User: What chemical problem does this site on a flavodoxin domain-containing protein from Blautia pose for a 70-residue minibinder?

Target: MIEAIIYESNTGFTEKYAQMLSKKLNLPSCPAGKMKKTFSPGIEVIYMGWICDKRIRGLEKAQKYLRIEAVITVGILSPTPGFIALLHQYNDLMDLPVFYLRGGIRREKLSISQKLILNLMAKKLAAPVKRGGLDSISNADYQVVDSILHSNSFVKEQNLEEFLFWYRTQTEVNPYNKPVI

Starting binder: DESEYEEMVEFLEEVAEEIEKQDSPAWKKARAKLYYAKRLAREGNPEEFRAALREFIEFLLEIFEEEEEE

The two are predicted to dock like this:
Amino acid sequence: MIEAIIYESNTGFTEKYAQMLSKKLNLPSCPAGKMKKTFSPGIEVIYMGWICDKRIRGLEKAQKYLRIEAVITVGILSPTPGFIALLHQYNDLMDLPVFYLRGGIRREKLSISQKLILNLMAKKLAAPVKRGGLDSISNADYQVVDSILHSNSFVKEQNLEEFLFWYRTQTEVNPYNKPVI
Amino acid sequence: DESEYEEMVEFLEEVAEEIEKQDSPAWKKARAKLYYAKRLAREGNPEEFRAALREFIEFLLEIFEEEEEE
Repeated sequence: MIEAIIYESNTGFTEKYAQMLSKKLNLPSCPAGKMKKTFSPGIEVIYMGWICDKRIRGLEKAQKYLRIEAVITVGILSPTPGFIALLHQYNDLMDLPVFYLRGGIRREKLSISQKLILNLMAKKLAAPVKRGGLDSISNADYQVVDSILHSNSFVKEQNLEEFLFWYRTQTEVNPYNKPVI
Repeated sequence: DESEYEEMVEFLEEVAEEIEKQDSPAWKKARAKLYYAKRLAREGNPEEFRAALREFIEFLLEIFEEEEEE
């Protein structure tokens, strides 16, 4: 039985999703940095971590201490076909269920230099595509343009619906609810 | 289109000054991706350049989302 939600968050988007999920499932949520003080080794958990360069932050450390039953990862990019399979490969997850949620960018926390870089990305990369319409670009170019155009926050409670469907089917004892090993 | 190619190269040149000011492990990796893309631009392989440019841009967006603090 899953006993807790463990999360790793820097700018708060992963934490915000963890708080939403904690409320919906009536499970405690705990930052990964406090997991050893809060829980015994090997308890069953949902792990939530942010993604960078295709790697889910903090996952390896949490796997050594806890029994992870599902992974939820938060990132900025709009996913492409096969994205979940790549996450499995890059993070050595095999049959562990993985769910992807979109986070955002906290513009008020960016340095002046970082804001300049983001503005250059918007000016040089997105403006030409807008002239031709978003439907006229490749999937890969769309992923980049969409992320630049929607750089604030993608956090929505509805984004949890796929995970919640999976979670409920685990509790209803369905042979198709768990990954086949 | 050659004009889009030149705009992408200009983007890399303009961004390079700002990236050189950053001093964290994530930004050091961003500089490595920047230099790789610039090298491919000089070698004249458009498909490899576009792929490297896309990877660099995606990595920048990820830094902006969840700034790495290790």

Expert: The binder has to cover a greasy surface while satisfying the polar groups around it. The target presents hydrophobic side chains such as Ile117, Leu120 and Met121, charges at Asp53, Lys124 and Asp141, and exposed loop backbone. The starting binder meets these mainly with its first and third helices. All structures and outcomes here are computed predictions, with no binding measurements behind them.

User: What does L60N+E62K do to affinity?

Expert: It lowers predicted affinity sharply. In the starting binder, Leu60 rests against target Met121, and Glu62 lies against target Cys52 and hydrogen-bonds to the Asp53 backbone. The mutant cannot be placed reliably, so its contacts are unknown. Losing a hydrophobic side chain and reversing a charge could each hurt. The start remains the incumbent.

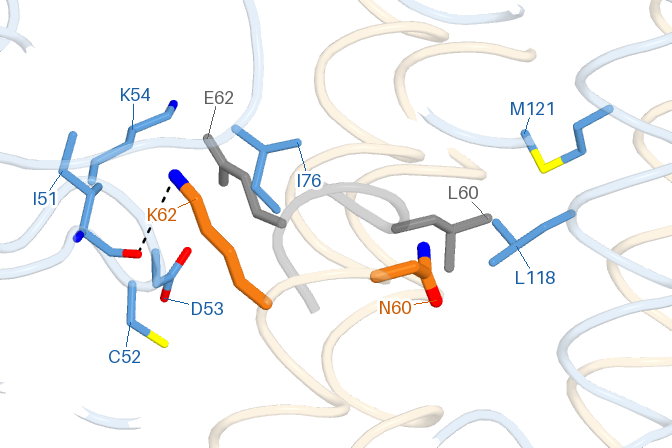
L60N+E62K near target Cys52, Asp53 and Met121, with old side chains gray, new ones orange and target residues blue. The close-ups each come from a single predicted structure, whose polar contacts are dashed; only those that persist from model to model count as bonds in the text.

User: Does E58L+E69Q strengthen, weaken or preserve binding?

Expert: It strengthens it, by this estimate, and becomes the incumbent. On the third helix, Leu58 keeps the glutamate's contact with target Leu77, probably a better match for that nonpolar neighbor. Glu69 has no consistent partner, whereas Gln69 hydrogen-bonds to target Gln114. Either mutation could account for the gain.

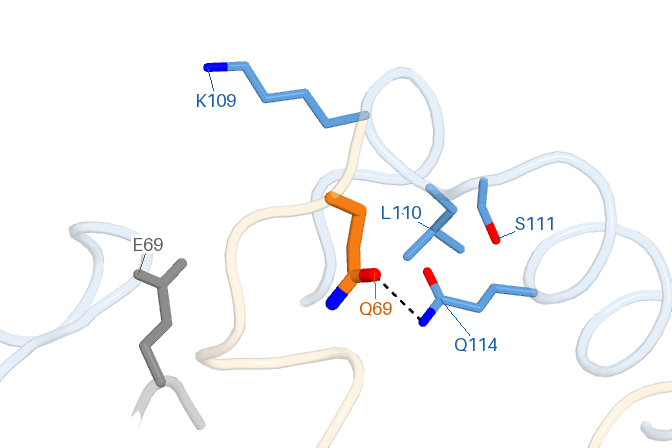
E69Q near target Leu110 and Gln114, with the old binder laid onto the new pose.

User: Is I57R+L61Y a better binder than the incumbent?

Expert: No, it is predicted to be far poorer and is dropped. Binder Ile57 sits among target Met121, Leu125 and Val144. Arg57 keeps only Leu125 of these, though it forms a salt bridge with target Asp141. Tyr61 extends beyond target Met121 to Ile76, Leu125 and Val144. The new contacts may not repay the cost of bringing a charge and a hydroxyl into a hydrophobic patch.

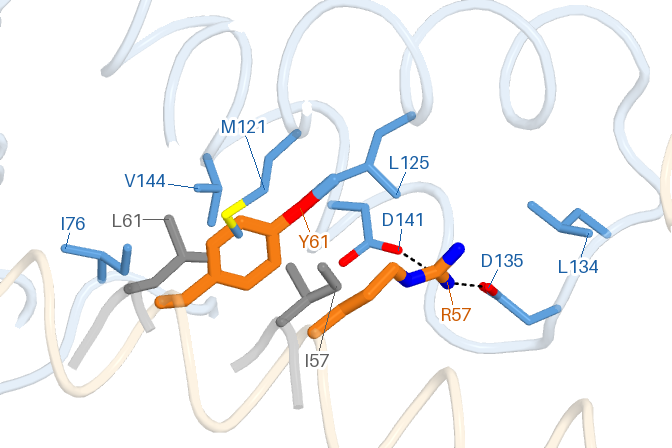
I57R+L61Y with target Ile76, Met121, Leu125, Asp141 and Val144.

User: Does the binder bind better with I57Q+E62L?

Expert: No, much worse in the prediction, so the incumbent stays. Gln57 gives up the isoleucine's hydrophobic contacts and only grazes target Met121. Leu62 loses target Cys52 and the hydrogen bond to the Asp53 backbone, merely brushing Ile51. The pair apparently puts polarity where packing is needed and removes it where it has a partner.

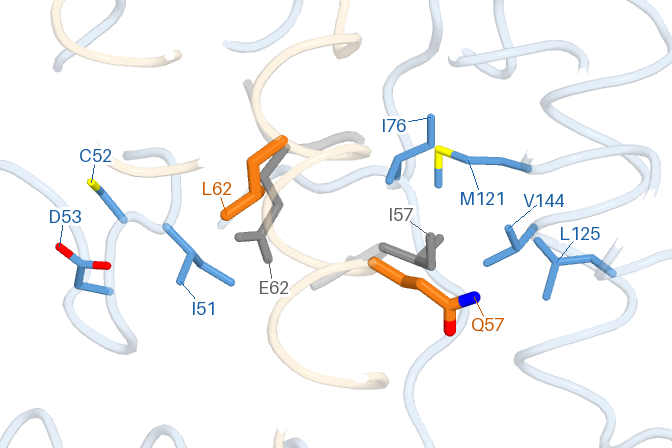
I57Q+E62L with target Ile51, Cys52, Asp53 and Met121.

User: Can I order I57L+E65A+E68S without worrying about losing binding?

Expert: Yes, binding is predicted to improve, making this the incumbent. Leu57 retains target Met121, Leu125 and Val144. Ala65 trades the glutamate's hydrogen bond to the target's Gly104 backbone for contact with Trp50 and Ile76. Where Glu68 hardly reaches target Thr11, Ser68 nestles against Ile105 and Arg106 and hydrogen-bonds to the Arg106 backbone. Smaller, uncharged residues may let this end of the helix settle closer, though no single mutation can be credited.

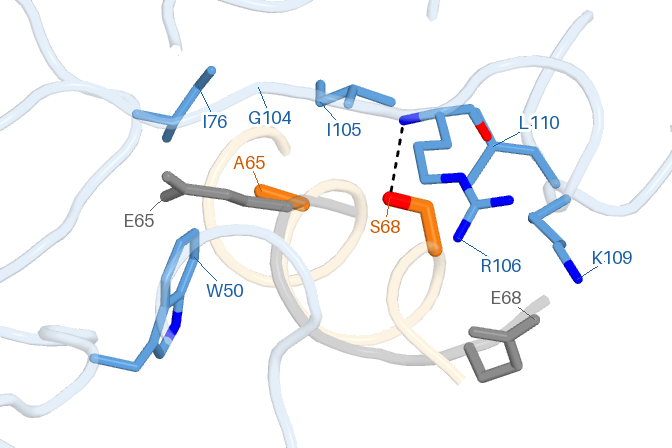
E65A+E68S with target Trp50, Ile76, Ile105 and Arg106.

User: Would you expect E18M+E67Q to help engage the target?

Expert: No, I expect it to hinder engagement greatly, and it is not kept. On the first helix, Met18 touches target Leu116 and Ile117 but loses the glutamate's hydrogen bond to Ser113. Gln67 preserves Glu67's bond to target Gln114. The salt bridges from binder Glu10 and Glu14 to target Lys124 also vanish, suggesting that the first helix loses its polar anchoring.

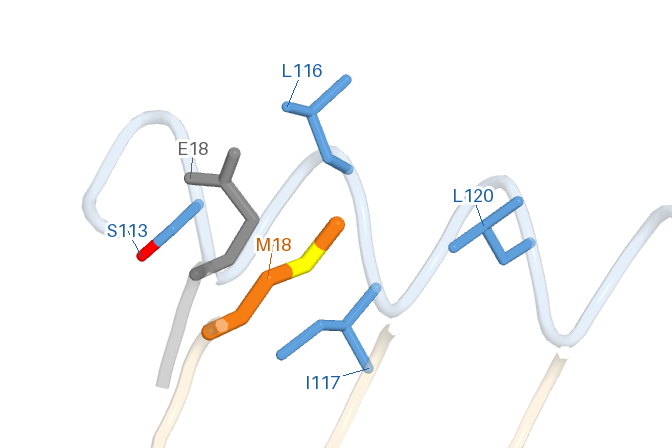
E18M with target Ser113, Leu116 and Ile117.

User: Tell me what E7I+A65Y does to affinity.

Expert: It raises predicted affinity and becomes the incumbent. Ile7, on the first helix, lies against target Lys124, which Glu7 only skims. Tyr65 keeps the alanine's contacts with target Trp50 and Ile76, adds Gly75 and Gly104, and hydrogen-bonds to the Val74 backbone. Glycines leave room for a ring, and the hydroxyl can satisfy exposed backbone, so tyrosine plausibly fits well, although Ile7 may contribute too.

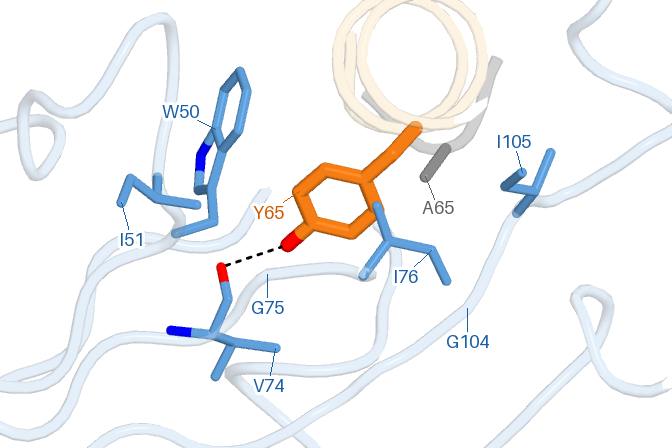
A65Y with target Trp50, Val74, Gly75, Ile76 and Gly104.

User: What is your best estimate for L60I+F64S?

Expert: It weakens binding, by this estimate, and the incumbent stands. Ile60 touches target Met121 just as leucine does. Binder Phe64, however, fills a pocket lined by target Ile105, Leu110, Gln114, Ile117 and Leu118, whose walls Ser64 scarcely reaches. The emptied pocket is the likelier cause.

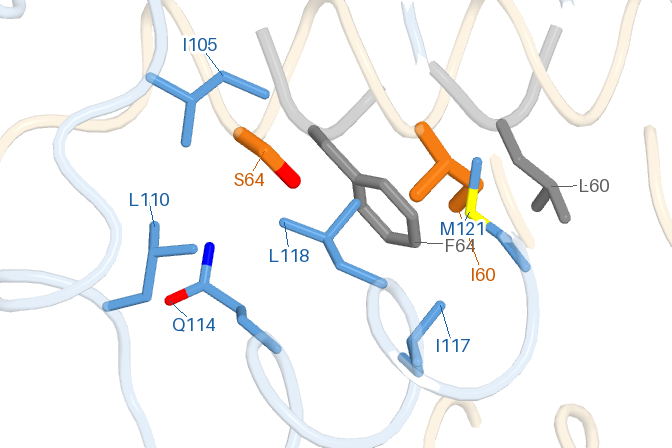
L60I+F64S with target Ile105, Leu110, Ile117, Leu118 and Met121.

User: Is the K29R+P46V+F59Y version the better binder?

Expert: No, the two are predicted to be on par, so the incumbent is retained. None of these binder positions holds a lasting target contact in the incumbent. Afterward, Arg29 on the second helix just brushes target Asp53, while Val46 and Tyr59 stay uninvolved, which fits the unchanged outcome.

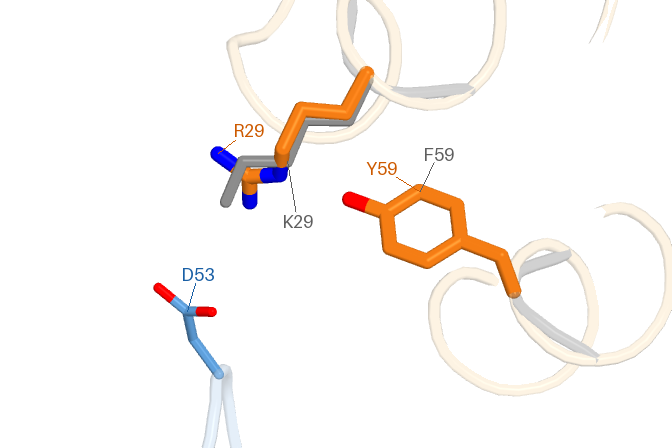
K29R+F59Y with target Asp53.

User: Does it bind better with R54Y+S68Y?

Expert: No, far worse by prediction, and neither mutation is kept. Tyr54 stays beside target Ala140 and Asp141 but loses the arginine's salt bridge to Asp141 and its contact with Val144. Tyr68 meets target Lys109, abandoning the serine's place against Ile105 and Arg106 and its backbone hydrogen bond. The ring is probably too bulky for that niche.

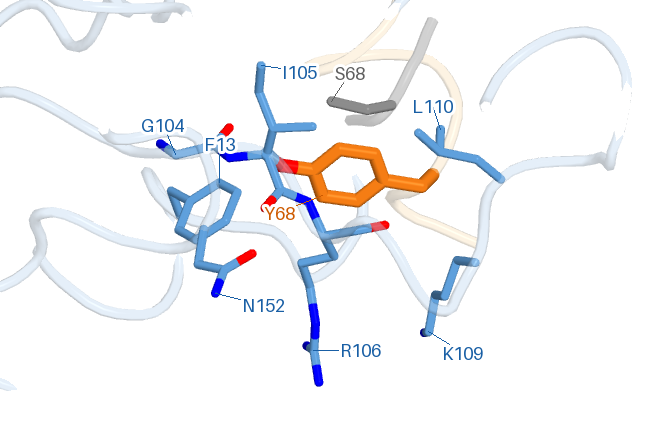
S68Y with target Ile105, Arg106 and Lys109.

User: Can I order E47K+L53Y+Y65A without losing binding?

Expert: No, predicted binding drops, so keep the incumbent. Binder position 47 has no regular partner either way, and Tyr53 adds only a faint touch on target Leu125. Ala65 keeps target Ile76 but loses Trp50, both glycines and the Val74 hydrogen bond. That supports a role for Tyr65, without isolating it.

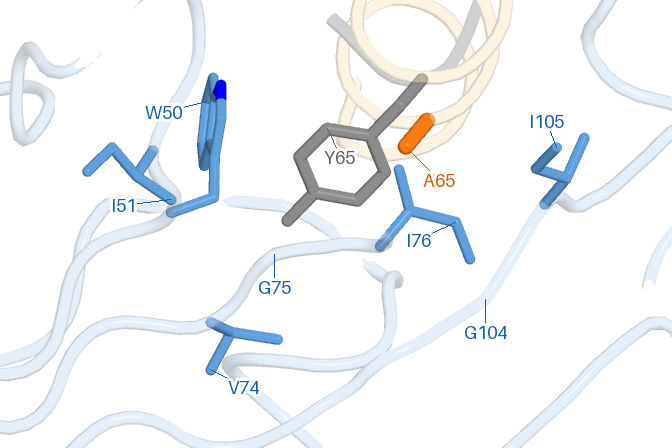
Y65A with target Trp50, Val74, Gly75, Ile76 and Gly104.

User: Should E4I+E66I help the binder engage?

Expert: No, it should hinder engagement badly, according to the model, and is set aside. Binder Glu4 grazes target Val129, while Ile4 leans on Pro128. Ile66 still meets target Cys52, but its side chain cannot replace the glutamate's hydrogen bond to the Asp53 backbone. Leaving that backbone unsatisfied may be costly.

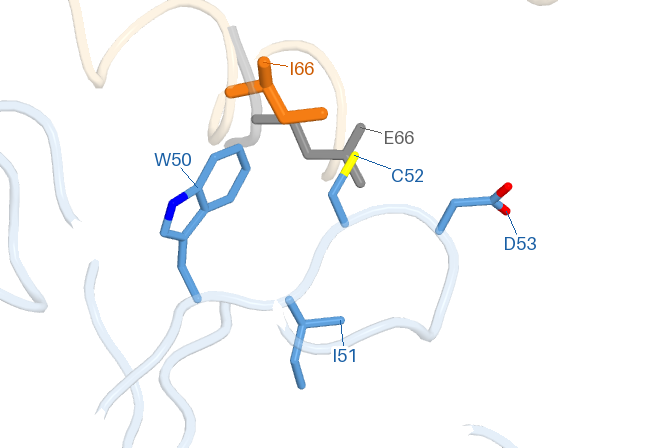
E66I with target Cys52 and Asp53.

User: What does E10D+L61F do to affinity?

Expert: It lowers predicted affinity, leaving the incumbent in place. The shorter Asp10 loses Glu10's salt bridge to target Lys124. Phe61 keeps the leucine's contacts with target Met121, Ser147 and Ile148 and adds Ile105, Leu118 and Ser151, but binder Ser68 loses its bond to the target's Arg106 backbone. The extra packing seems not to offset the lost polar interactions.

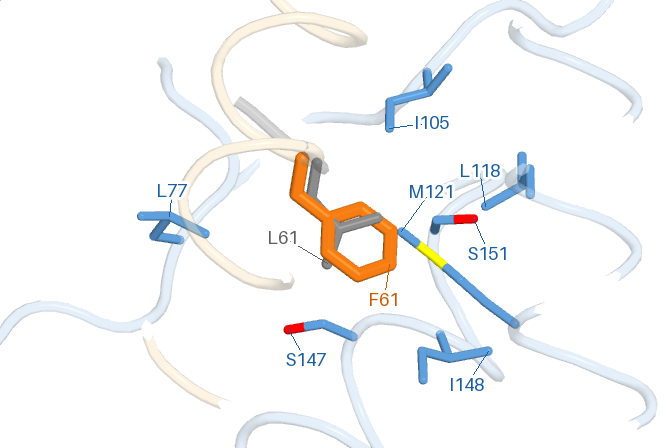
L61F with target Ile105, Leu118, Met121, Ser147, Ile148 and Ser151.

User: Does Y65K+E66K strengthen, weaken or preserve binding?

Expert: It weakens it greatly, by this estimate, and is discarded. Of the tyrosine's target partners, Lys65 retains only Ile76. Lys66 stays by target Cys52 and bonds through its own backbone to Asn10, but loses the Asp53 hydrogen bond. The pose shifts, and binder Arg50 loses its salt bridge to target Asp141. Lysines apparently replace neither the ring nor the hydrogen-bond acceptor.

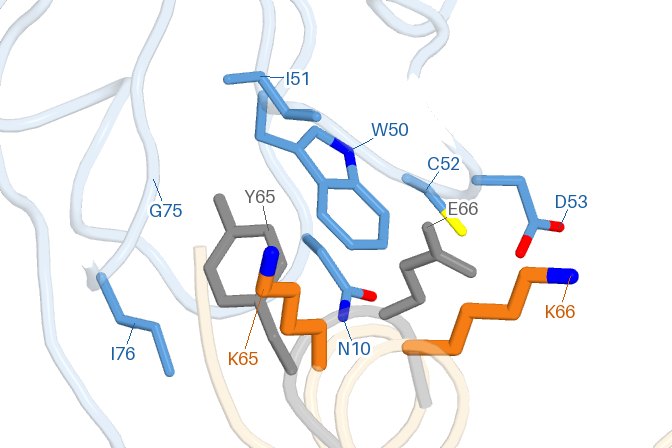
Y65K+E66K with target Asn10, Trp50, Cys52, Asp53 and Ile76.

User: Is R50Y+L53Y+F64L a better binder than the incumbent?

Expert: No, it is predicted to be poorer and is not adopted. Tyr50 forfeits the arginine's salt bridge to target Asp141, and neither it nor Tyr53 finds a partner. Leu64 reaches target Leu110, Gln114 and Leu118 but, unlike phenylalanine, misses Ile105 and Ile117. Both the lost charge pair and the underfilled pocket could matter.

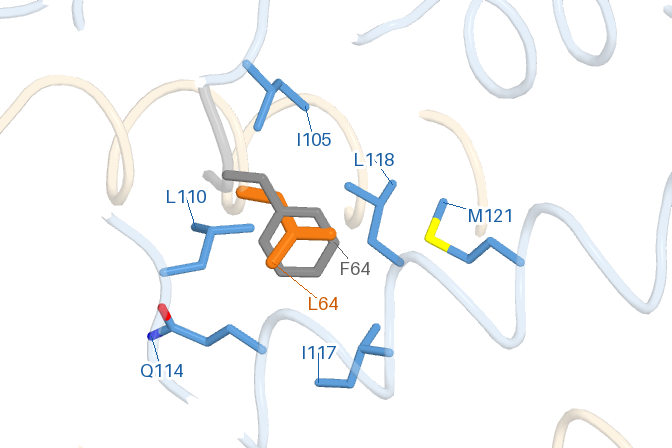
F64L with target Ile105, Leu110, Gln114, Ile117 and Leu118.

User: Which design is best overall, and what does this target want?

Expert: The best carries E7I+I57L+E58L+E65Y+E68S+E69Q. It is predicted to bind far better than the start, with a confidently modelled interface. In this design, Gln69 lies against target Trp50 and hydrogen-bonds to the Gly104 backbone.

Final binder: DESEYEIMVEFLEEVAEEIEKQDSPAWKKARAKLYYAKRLAREGNPEEFRAALREFLLFLLEIFYEESQE

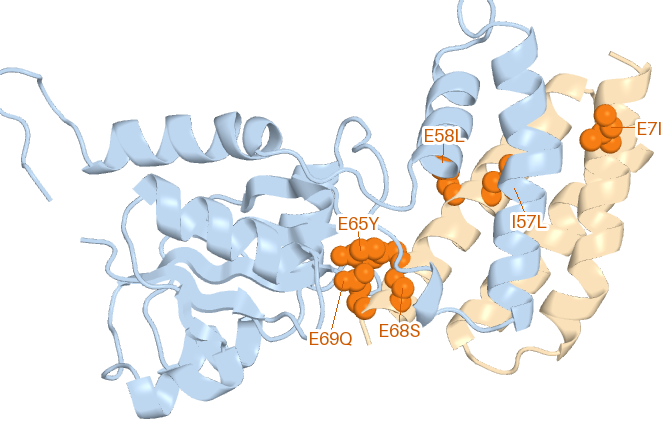
The whole final complex, with the target pale blue, the binder pale orange and side chains that differ from the start as orange spheres.

The predictions favor a hydrophobic face on the binder's third helix: leucines at 57, 58, 60 and 61 over target Leu77, Met121, Leu125, Val144 and Ile148, and Phe64 in the pocket between target Ile105 and Leu118. Toward the helix end, they favor side chains that satisfy target backbone: Tyr65 at Val74, Glu66 at Asp53 and a small Ser68 at Arg106.

Around that core, they favor keeping binder Arg50 and Arg54 opposite target Asp141, Glu10 and Glu14 opposite target Lys124, and Glu18 at target Ser113. Since mutations come in groups, each preference is an inference. The predictions argue against polar residues at binder position 57, aromatics at 61 or 68, smaller residues at 64, lysine or alanine in place of Tyr65, and giving up the glutamates at 18, 62 and 66 for hydrophobic or positive side chains.